User: What is the starting design, and how does it sit on its target?

Expert: It is a nanobody against a Lotharella protein, Maintenance of Photosystem II under High light 2 C-terminal domain-containing protein. Every structure and binding effect here is computed, not measured.

User: These are the sequences, numbered sequentially rather than by an antibody scheme.

Target: MAEHYVVQAVGKLLEISEEMESENLSTATETLFKPGPNGWVTPLVQTLSEMSTTAEQRQSCAALEKSLFQMCNAAESKNIEGMRTAYSSIYSSLYNWAAKTELEGTVHKMLI

Binder: EVQLVESGGGLVQAGGSLRLSCVASGISISNSVVAWYRQPPGNERDWVATIRKSVEAYADSVKGRFTVSRDNAKNTLYLQMNSLEPEDTATYYCWDNNADIWGQGTLVTVSS

The predicted pose of the binder on its target:
Amino acid sequence: MAEHYVVQAVGKLLEISEEMESENLSTATETLFKPGPNGWVTPLVQTLSEMSTTAEQRQSCAALEKSLFQMCNAAESKNIEGMRTAYSSIYSSLYNWAAKTELEGTVHKMLI
Amino acid sequence: EVQLVESGGGLVQAGGSLRLSCVASGISISNSVVAWYRQPPGNERDWVATIRKSVEAYADSVKGRFTVSRDNAKNTLYLQMNSLEPEDTATYYCWDNNADIWGQGTLVTVSS
């Protein structure tokens, strides 16, 4: 359940990284933020929040949500450097949440 | 048409081995995040293993027993399952991040 949303997030972040390298910012924005229940961002944040069992995980989930919001704002402003900064923050937050879980390898090994 | 088709499931005794295949058509899996999941009878679908390029990650319950791999020339994802236990009984699904599609599944039954 939560594992799928993390695996999907890793895949989506890799797509966004490639789209930023190609300066396809409208495509990156579409990948990052899809309105409605079929997007990946809302289910990720909600599921990780529900599954957080430690203060560190709750803090990481809050940081993840903030960083995703920052990337969305940077994309709307066509601020590629802001998107890259937010990307790093999203990675760090997701990694910190997944630490000490069986998902650490998926997050750490595939995004670096 | 984009499609994933799993095969290789069957009945096997505990301690035995099986190799599952997932053939992709209509998409290339060489650079996407692809994964195996399983759904035990009457239970939720659980993550098993993920691969992207040469990087692999595994659920704790299968580490050391299962190996995910792929053959880019055949556009095929594999799951080698060794030292099977009755708890491994499930329908096994492959999933591709880029297309966000699932195969139809292949049933693995491990008897004691």
């Amino acid at each position: 359940m939560a594992e799928h949303y993390v695996v999907q997030a890793v895949g989506k972040l890799l797509e966004i990284s490639e789209e930023m390298e190609s300066e396809n910012l409208s495509t990156a924005t579409e990948t990052l933020f899809k309105p409605g229940p079929n997007g990946w961002v809302t289910p990720l944040v909600q599921t990780l929040s529900e599954m957080s069992t430690t203060a560190e995980q709750r803090q990481s989930c809050a940081a993840l949500e903030k960083s995703l919001f920052q990337m969305c704002n940077a994309a709307e402003s066509k601020n590629i450097e802001g998107m890259r900064t937010a990307y790093s923050s999203i990675y760090s937050s997701l990694y910190n949440w997944a630490a000490k879980t069986e998902l650490e390898g998926t997050v750490h090994k595939m995004l670096i | 048409e984009v499609q994933l088709v799993e095969s290789g499931g069957g009945l096997v005794q505990a301690g035995g081995s099986l190799r599952l295949s997932c053939v992709a058509s209509g998409i290339s899996i060489s650079n996407s995040v692809v994964a195996w999941y399983r759904q035990p009878p009457g239970n939720e679908r659980d993550w098993v293993a993920t691969i992207r390029k040469s990087v692999e990650a595994y659920a704790d319950s299968v580490k050391g027993r299962f190996t995910v791999s792929r053959d880019n020339a055949k556009n095929t994802l594999y799951l080698q399952m060794n030292s099977l236990e009755p708890e491994d009984t499930a329908t096994y699904y492959c999933w591709d991040n880029n297309a966000d599609i699932w195969g139809q599944g292949t049933l693995v039954t491990v008897s004691s």

Which parts meet?

Expert: The binder's framework residues Y37, W47 and W102, along with CDR3's W95, cover the target's first helix around H4, V7 and Q8. CDR1 and CDR3 meet that helix at G11, while CDR2 reaches target L14, T106, K109 and M110. Each design modifies the incumbent, the best so far, and is compared with it.

User: What about A35G with N98E? In CDR1, A35 has no steady contact; in CDR3, N98 grazes target E15.

Expert: The design ranks far worse, with no reliable pose. Glutamate may repel E15, and glycine may loosen the fold.

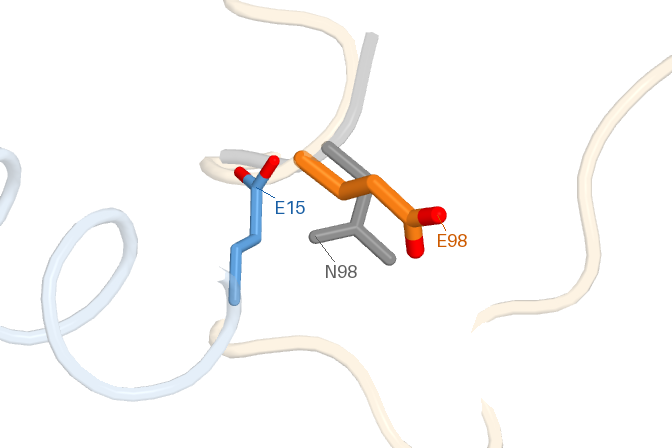
N98E overlaid on the earlier pose near E15, with the old side chain gray, the new one orange and target residues blue. In every panel, a dashed line is a polar contact in that particular model; some don't hold up in repeat predictions, and the text doesn't count them.

User: And R52V with E56W, both in CDR2? R52 rests on target L14, and E56 skims K109 and M110.

Expert: Predicted affinity is much lower, and the placement is uncertain. Valine may be too short to reach L14, or tryptophan too bulky.

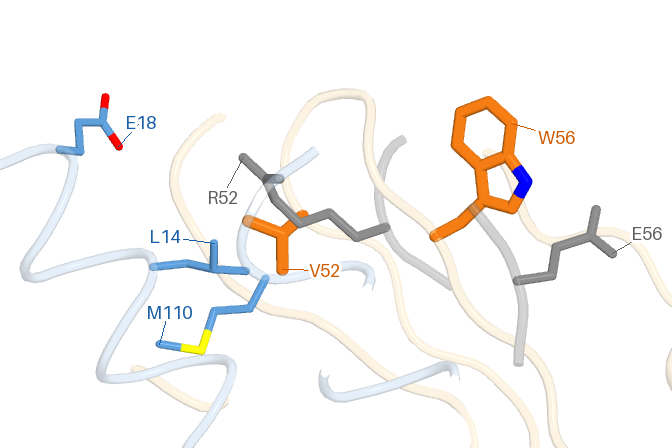
R52V and E56W with target L14, E18 and M110.

User: Suppose E56W comes with N97T? In CDR3, N97 lies against target G11 and hydrogen-bonds to its backbone and to E15.

Expert: This underperforms badly in silico, without a dependable pose. Threonine may not reach those partners, though tryptophan is also suspect.

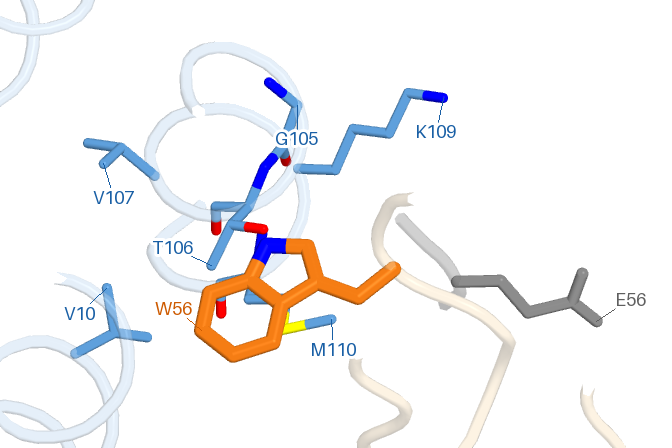
E56W overlaid on the earlier pose near target T106, K109 and M110.

User: How about N97A with D100T? Besides N97's bonds, that involves CDR3's light touch on target Q8 through D100.

Expert: It is predicted to bind far more weakly, and no clear pose emerges. Alanine's side chain cannot hydrogen-bond, a plausible cause.

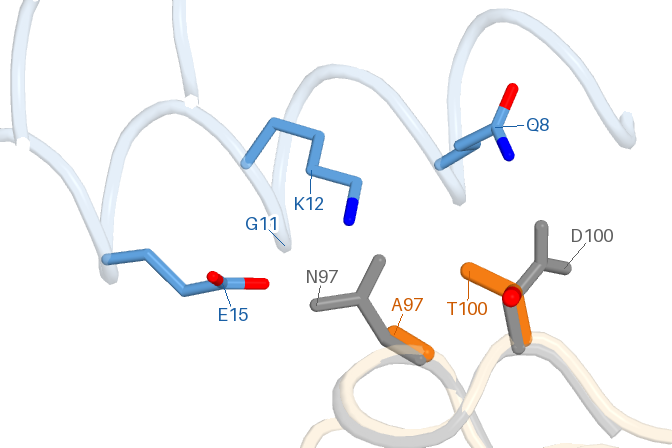
N97A and D100T overlaid on the earlier pose near target Q8, G11, K12 and E15.

User: What do I29L and V34L do? Neither CDR1 residue steadily touches the target.

Expert: They are expected to hurt, and the pose becomes uncertain. Contacts don't explain this; the loop's internal packing may be disturbed.

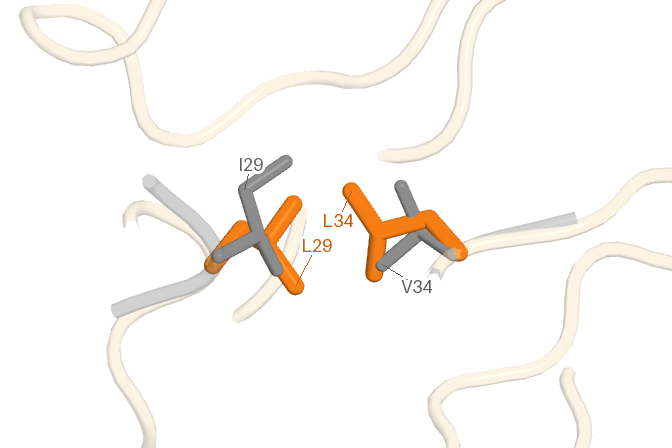
I29L and V34L, with no target residue close enough to draw.

User: And R52M with Y58R in CDR2? R52 contacts target L14, while Y58 brushes E102.

Expert: The pair ranks far worse and has no trustworthy pose. Methionine could suit leucine, and arginine glutamate, so simple chemistry offers no explanation.

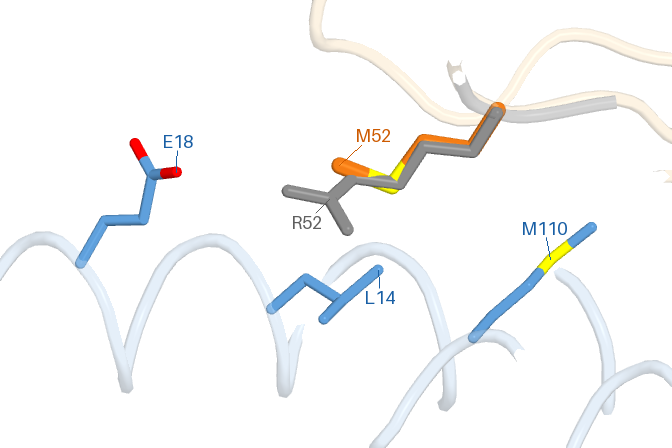
R52M with target L14, E18 and M110.

User: What about R52Y with A57S? R52 sits against target L14, and CDR2's A57 against T106.

Expert: This is predicted to bind much more tightly and becomes the incumbent. Y52 spans L14 and M110, its ring plausibly suiting both hydrophobic side chains. S57 nestles against G105 and T106, hydrogen-bonding to T106's backbone and side chain. Either change, or both, could supply the gain.

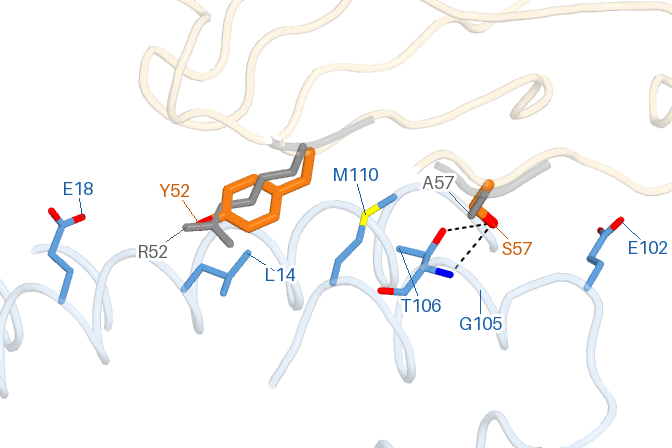
A57S and R52Y with target L14, G105, T106 and M110.

User: How do V33I and E56Q fare? CDR1's V33 lies on target G11, and E56 just reaches M110.

Expert: Predicted affinity is far lower. The pose shifts: I33 only grazes V7, V10 and G11, Q56 has no steady contact, and binder N97 loses its hydrogen bonds to G11 and K12. Glycine allows a close approach to the helix, which the larger isoleucine may obstruct.

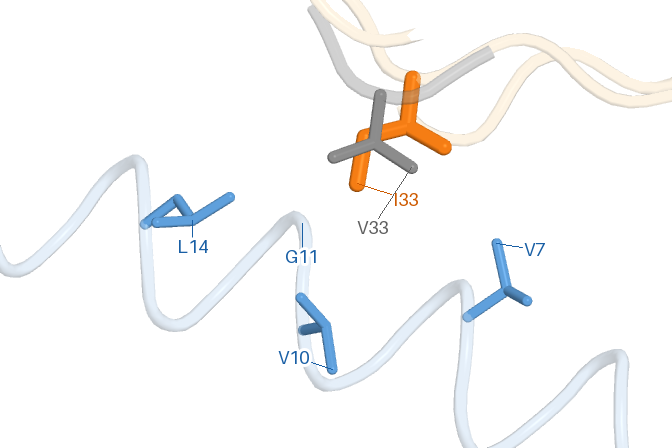
V33I with target V7, V10, G11 and L14.

User: And E56L with N97Q? E56 skims target M110; N97 bonds to G11, E15 and, through its own backbone, K12.

Expert: The design ranks far worse and cannot be placed reliably. Glutamine keeps the amide, but its extra length may misplace it. Leucine could also contribute.

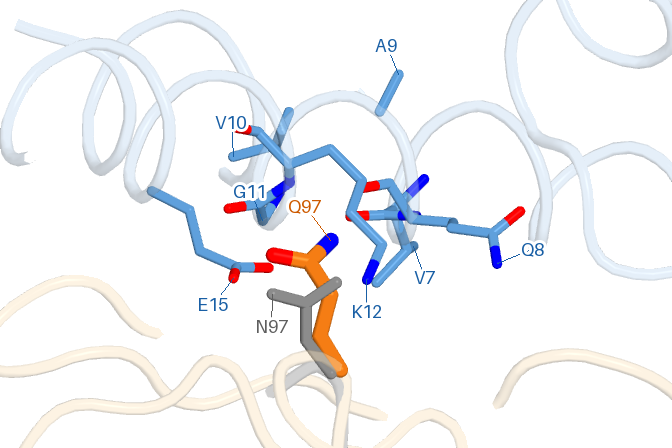
N97Q overlaid on the earlier pose near target G11, K12 and E15.

User: What of S57T with N97W? S57 bonds to target T106, and N97 to G11, K12 and E15.

Expert: They are expected to hurt greatly, leaving no convincing pose. Tryptophan probably crowds the helix, which obscures whether threonine is tolerated.

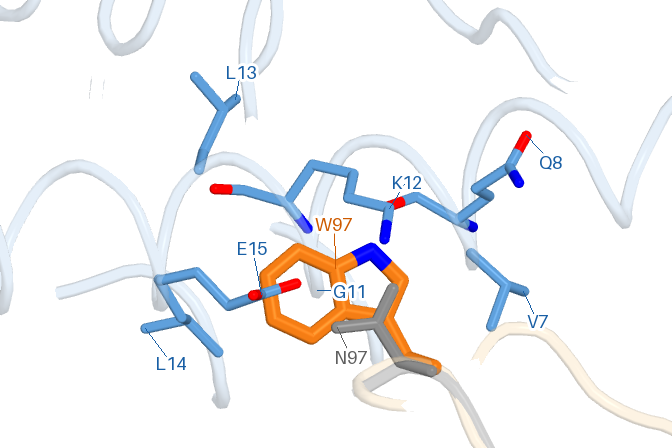
N97W overlaid on the earlier pose near target G11, K12 and E15.

User: And Y58N with A59P? Both CDR2 residues lightly touch target E102.

Expert: This outperforms the incumbent in silico and replaces it. Both positions still only graze E102, but binder D60 now packs against E102, and N98 against E15. The benefit may be indirect, perhaps through proline stiffening the backbone.

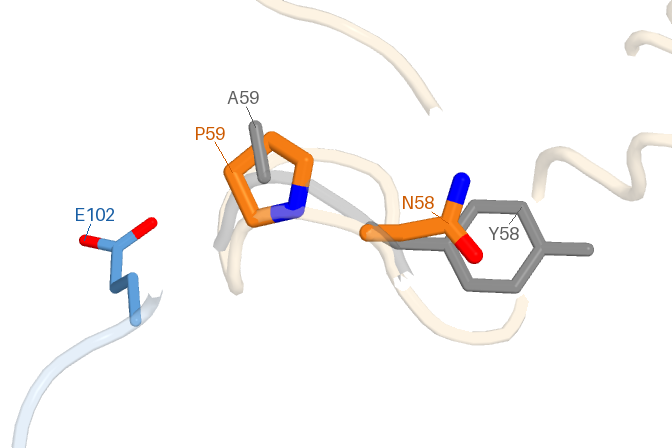
Y58N and A59P with target E102.

User: What about Y52F with N97K? Y52 covers target L14 and M110, and N97 retains its bonds around G11.

Expert: Predicted affinity is much lower, with the pose unresolved. Phenylalanine keeps the ring, so suspicion falls more on lysine, which is long and would sit near target K12. The lost hydroxyl could matter too.

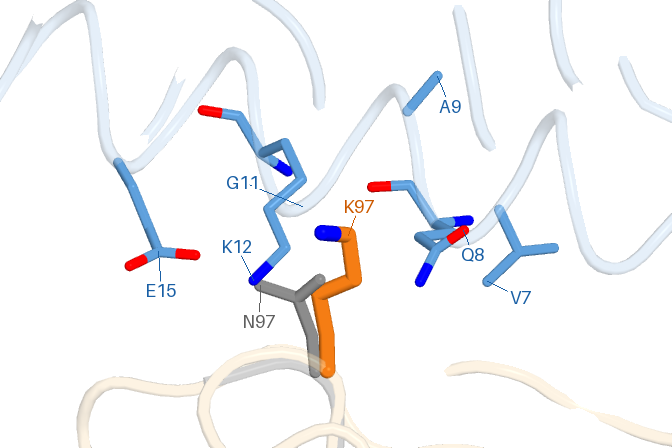
N97K overlaid on the earlier pose near target G11, K12 and E15.

User: How about A35L with V55M? A35 brushes target V7, and CDR2's V55 rests on K109 and M110.

Expert: It underperforms severely in silico, and no firm pose appears. Both side chains grow, so either may exceed the available room.

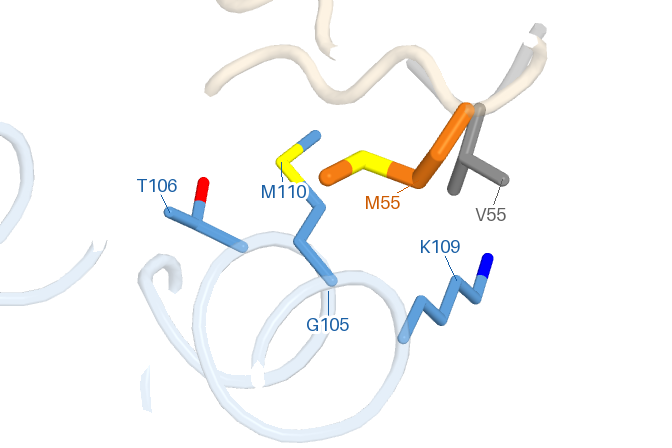
V55M overlaid on the earlier pose near target K109 and M110.

User: And N98Y with D100E? N98 leans on target E15, while D100 grazes Q8.

Expert: It is predicted to bind far more weakly. E100 forms a salt bridge with K12, but Y98 only skims K12 and E15. Binder N97 trades its bond to G11's backbone for one to Q8's, W95 leaves Q8, and S57 loses its bond to T106's side chain. The new charge pair apparently cannot offset that rearrangement.

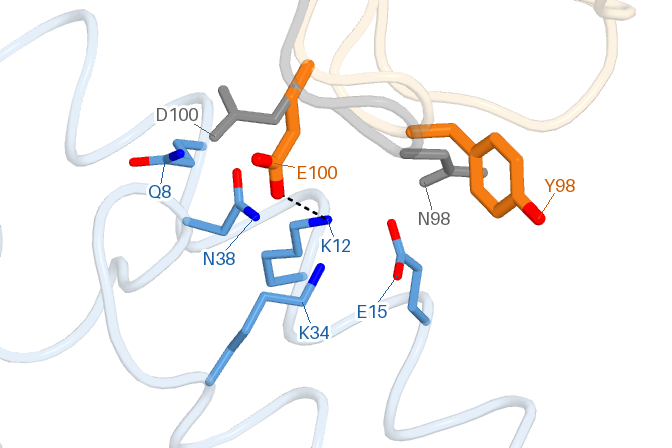
D100E and N98Y with target Q8, K12 and E15.

User: What do K53R and S57D do in CDR2? K53 has no steady contact; S57 touches target G105 and bonds to T106.

Expert: The design ranks better and takes over as incumbent. R53 forms a salt bridge with E18, D57 preserves serine's contacts, and binder E56 gains a backbone hydrogen bond to K109. Arginine's reach may help, as may aspartate's ability to accept hydrogen bonds, but their effects aren't separated.

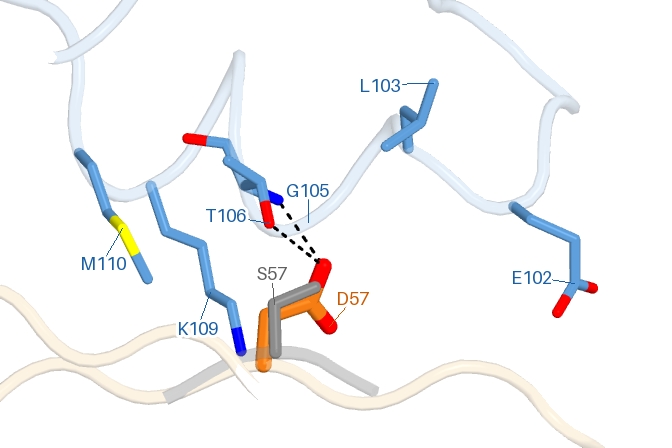
S57D with target G105, T106, K109 and M110.

User: And V55I with D57R? V55 contacts target K109 and M110, while D57 fits against G105 and T106.

Expert: These are expected to hurt substantially, and the pose is unreliable. Arginine replaces a compact acceptor with a long, positive donor near K109, probably a poor fit. Isoleucine adds bulk too.

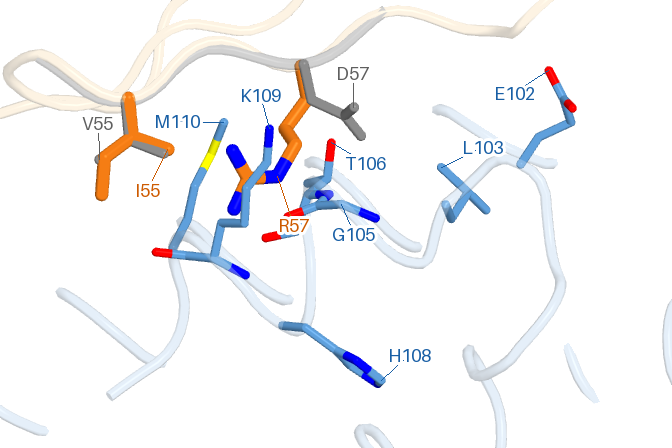
D57R and V55I overlaid on the earlier pose near target G105, T106, K109 and M110.

User: What about N31Y with N97Q? CDR1's N31 hydrogen-bonds to target E18, and N97 to G11, K12 and E15.

Expert: Predicted affinity is far lower, without a settled pose. Tyrosine may disrupt the E18 bond, and glutamine may again be too long.

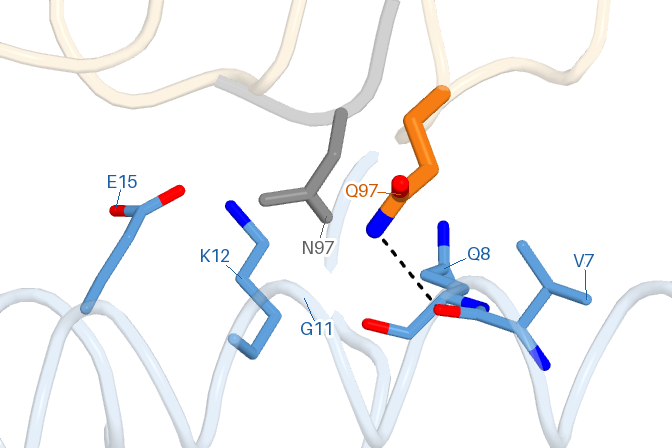
N97Q with target G11, K12 and E15.

User: Which design is best overall?

Expert: The one carrying R52Y, K53R, A57D (by way of serine), Y58N and A59P, all in CDR2. It ranks far better than the start, with a confidently predicted interface.

Final sequence: EVQLVESGGGLVQAGGSLRLSCVASGISISNSVVAWYRQPPGNERDWVATIYRSVEDNPDSVKGRFTVSRDNAKNTLYLQMNSLEPEDTATYYCWDNNADIWGQGTLVTVSS

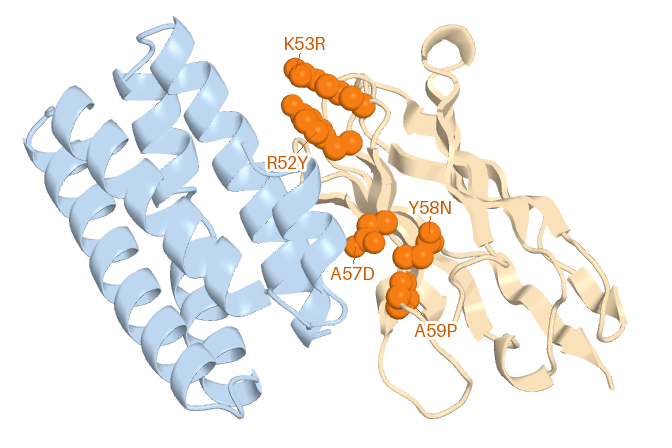
The final complex, with the target pale blue, the binder pale orange and side chains that differ from the start as orange spheres.

User: What does this target want from a binder?

Expert: The predictions favor aromatic cover of the target's first helix by binder Y37, W47, W95 and W102, though none was varied. Near target G11 they favor compact V33 and N97, with asparagine bonding to the helix backbone and E15. In CDR2, the preferred combination is tyrosine at 52 across target L14 and M110, valine at 55 against K109 and M110, and a small hydrogen-bonding serine or aspartate at 57 against T106. Arginine at 53 pairs with target E18, while N58 and P59 may help indirectly.

They disfavor replacing binder N97 or E56, altering A35, enlarging V33 or V55, and putting arginine at 57. A salt bridge that comes at the cost of existing hydrogen bonds also looks like a poor trade. Because every change came with a partner, these preferences for single positions remain inferences.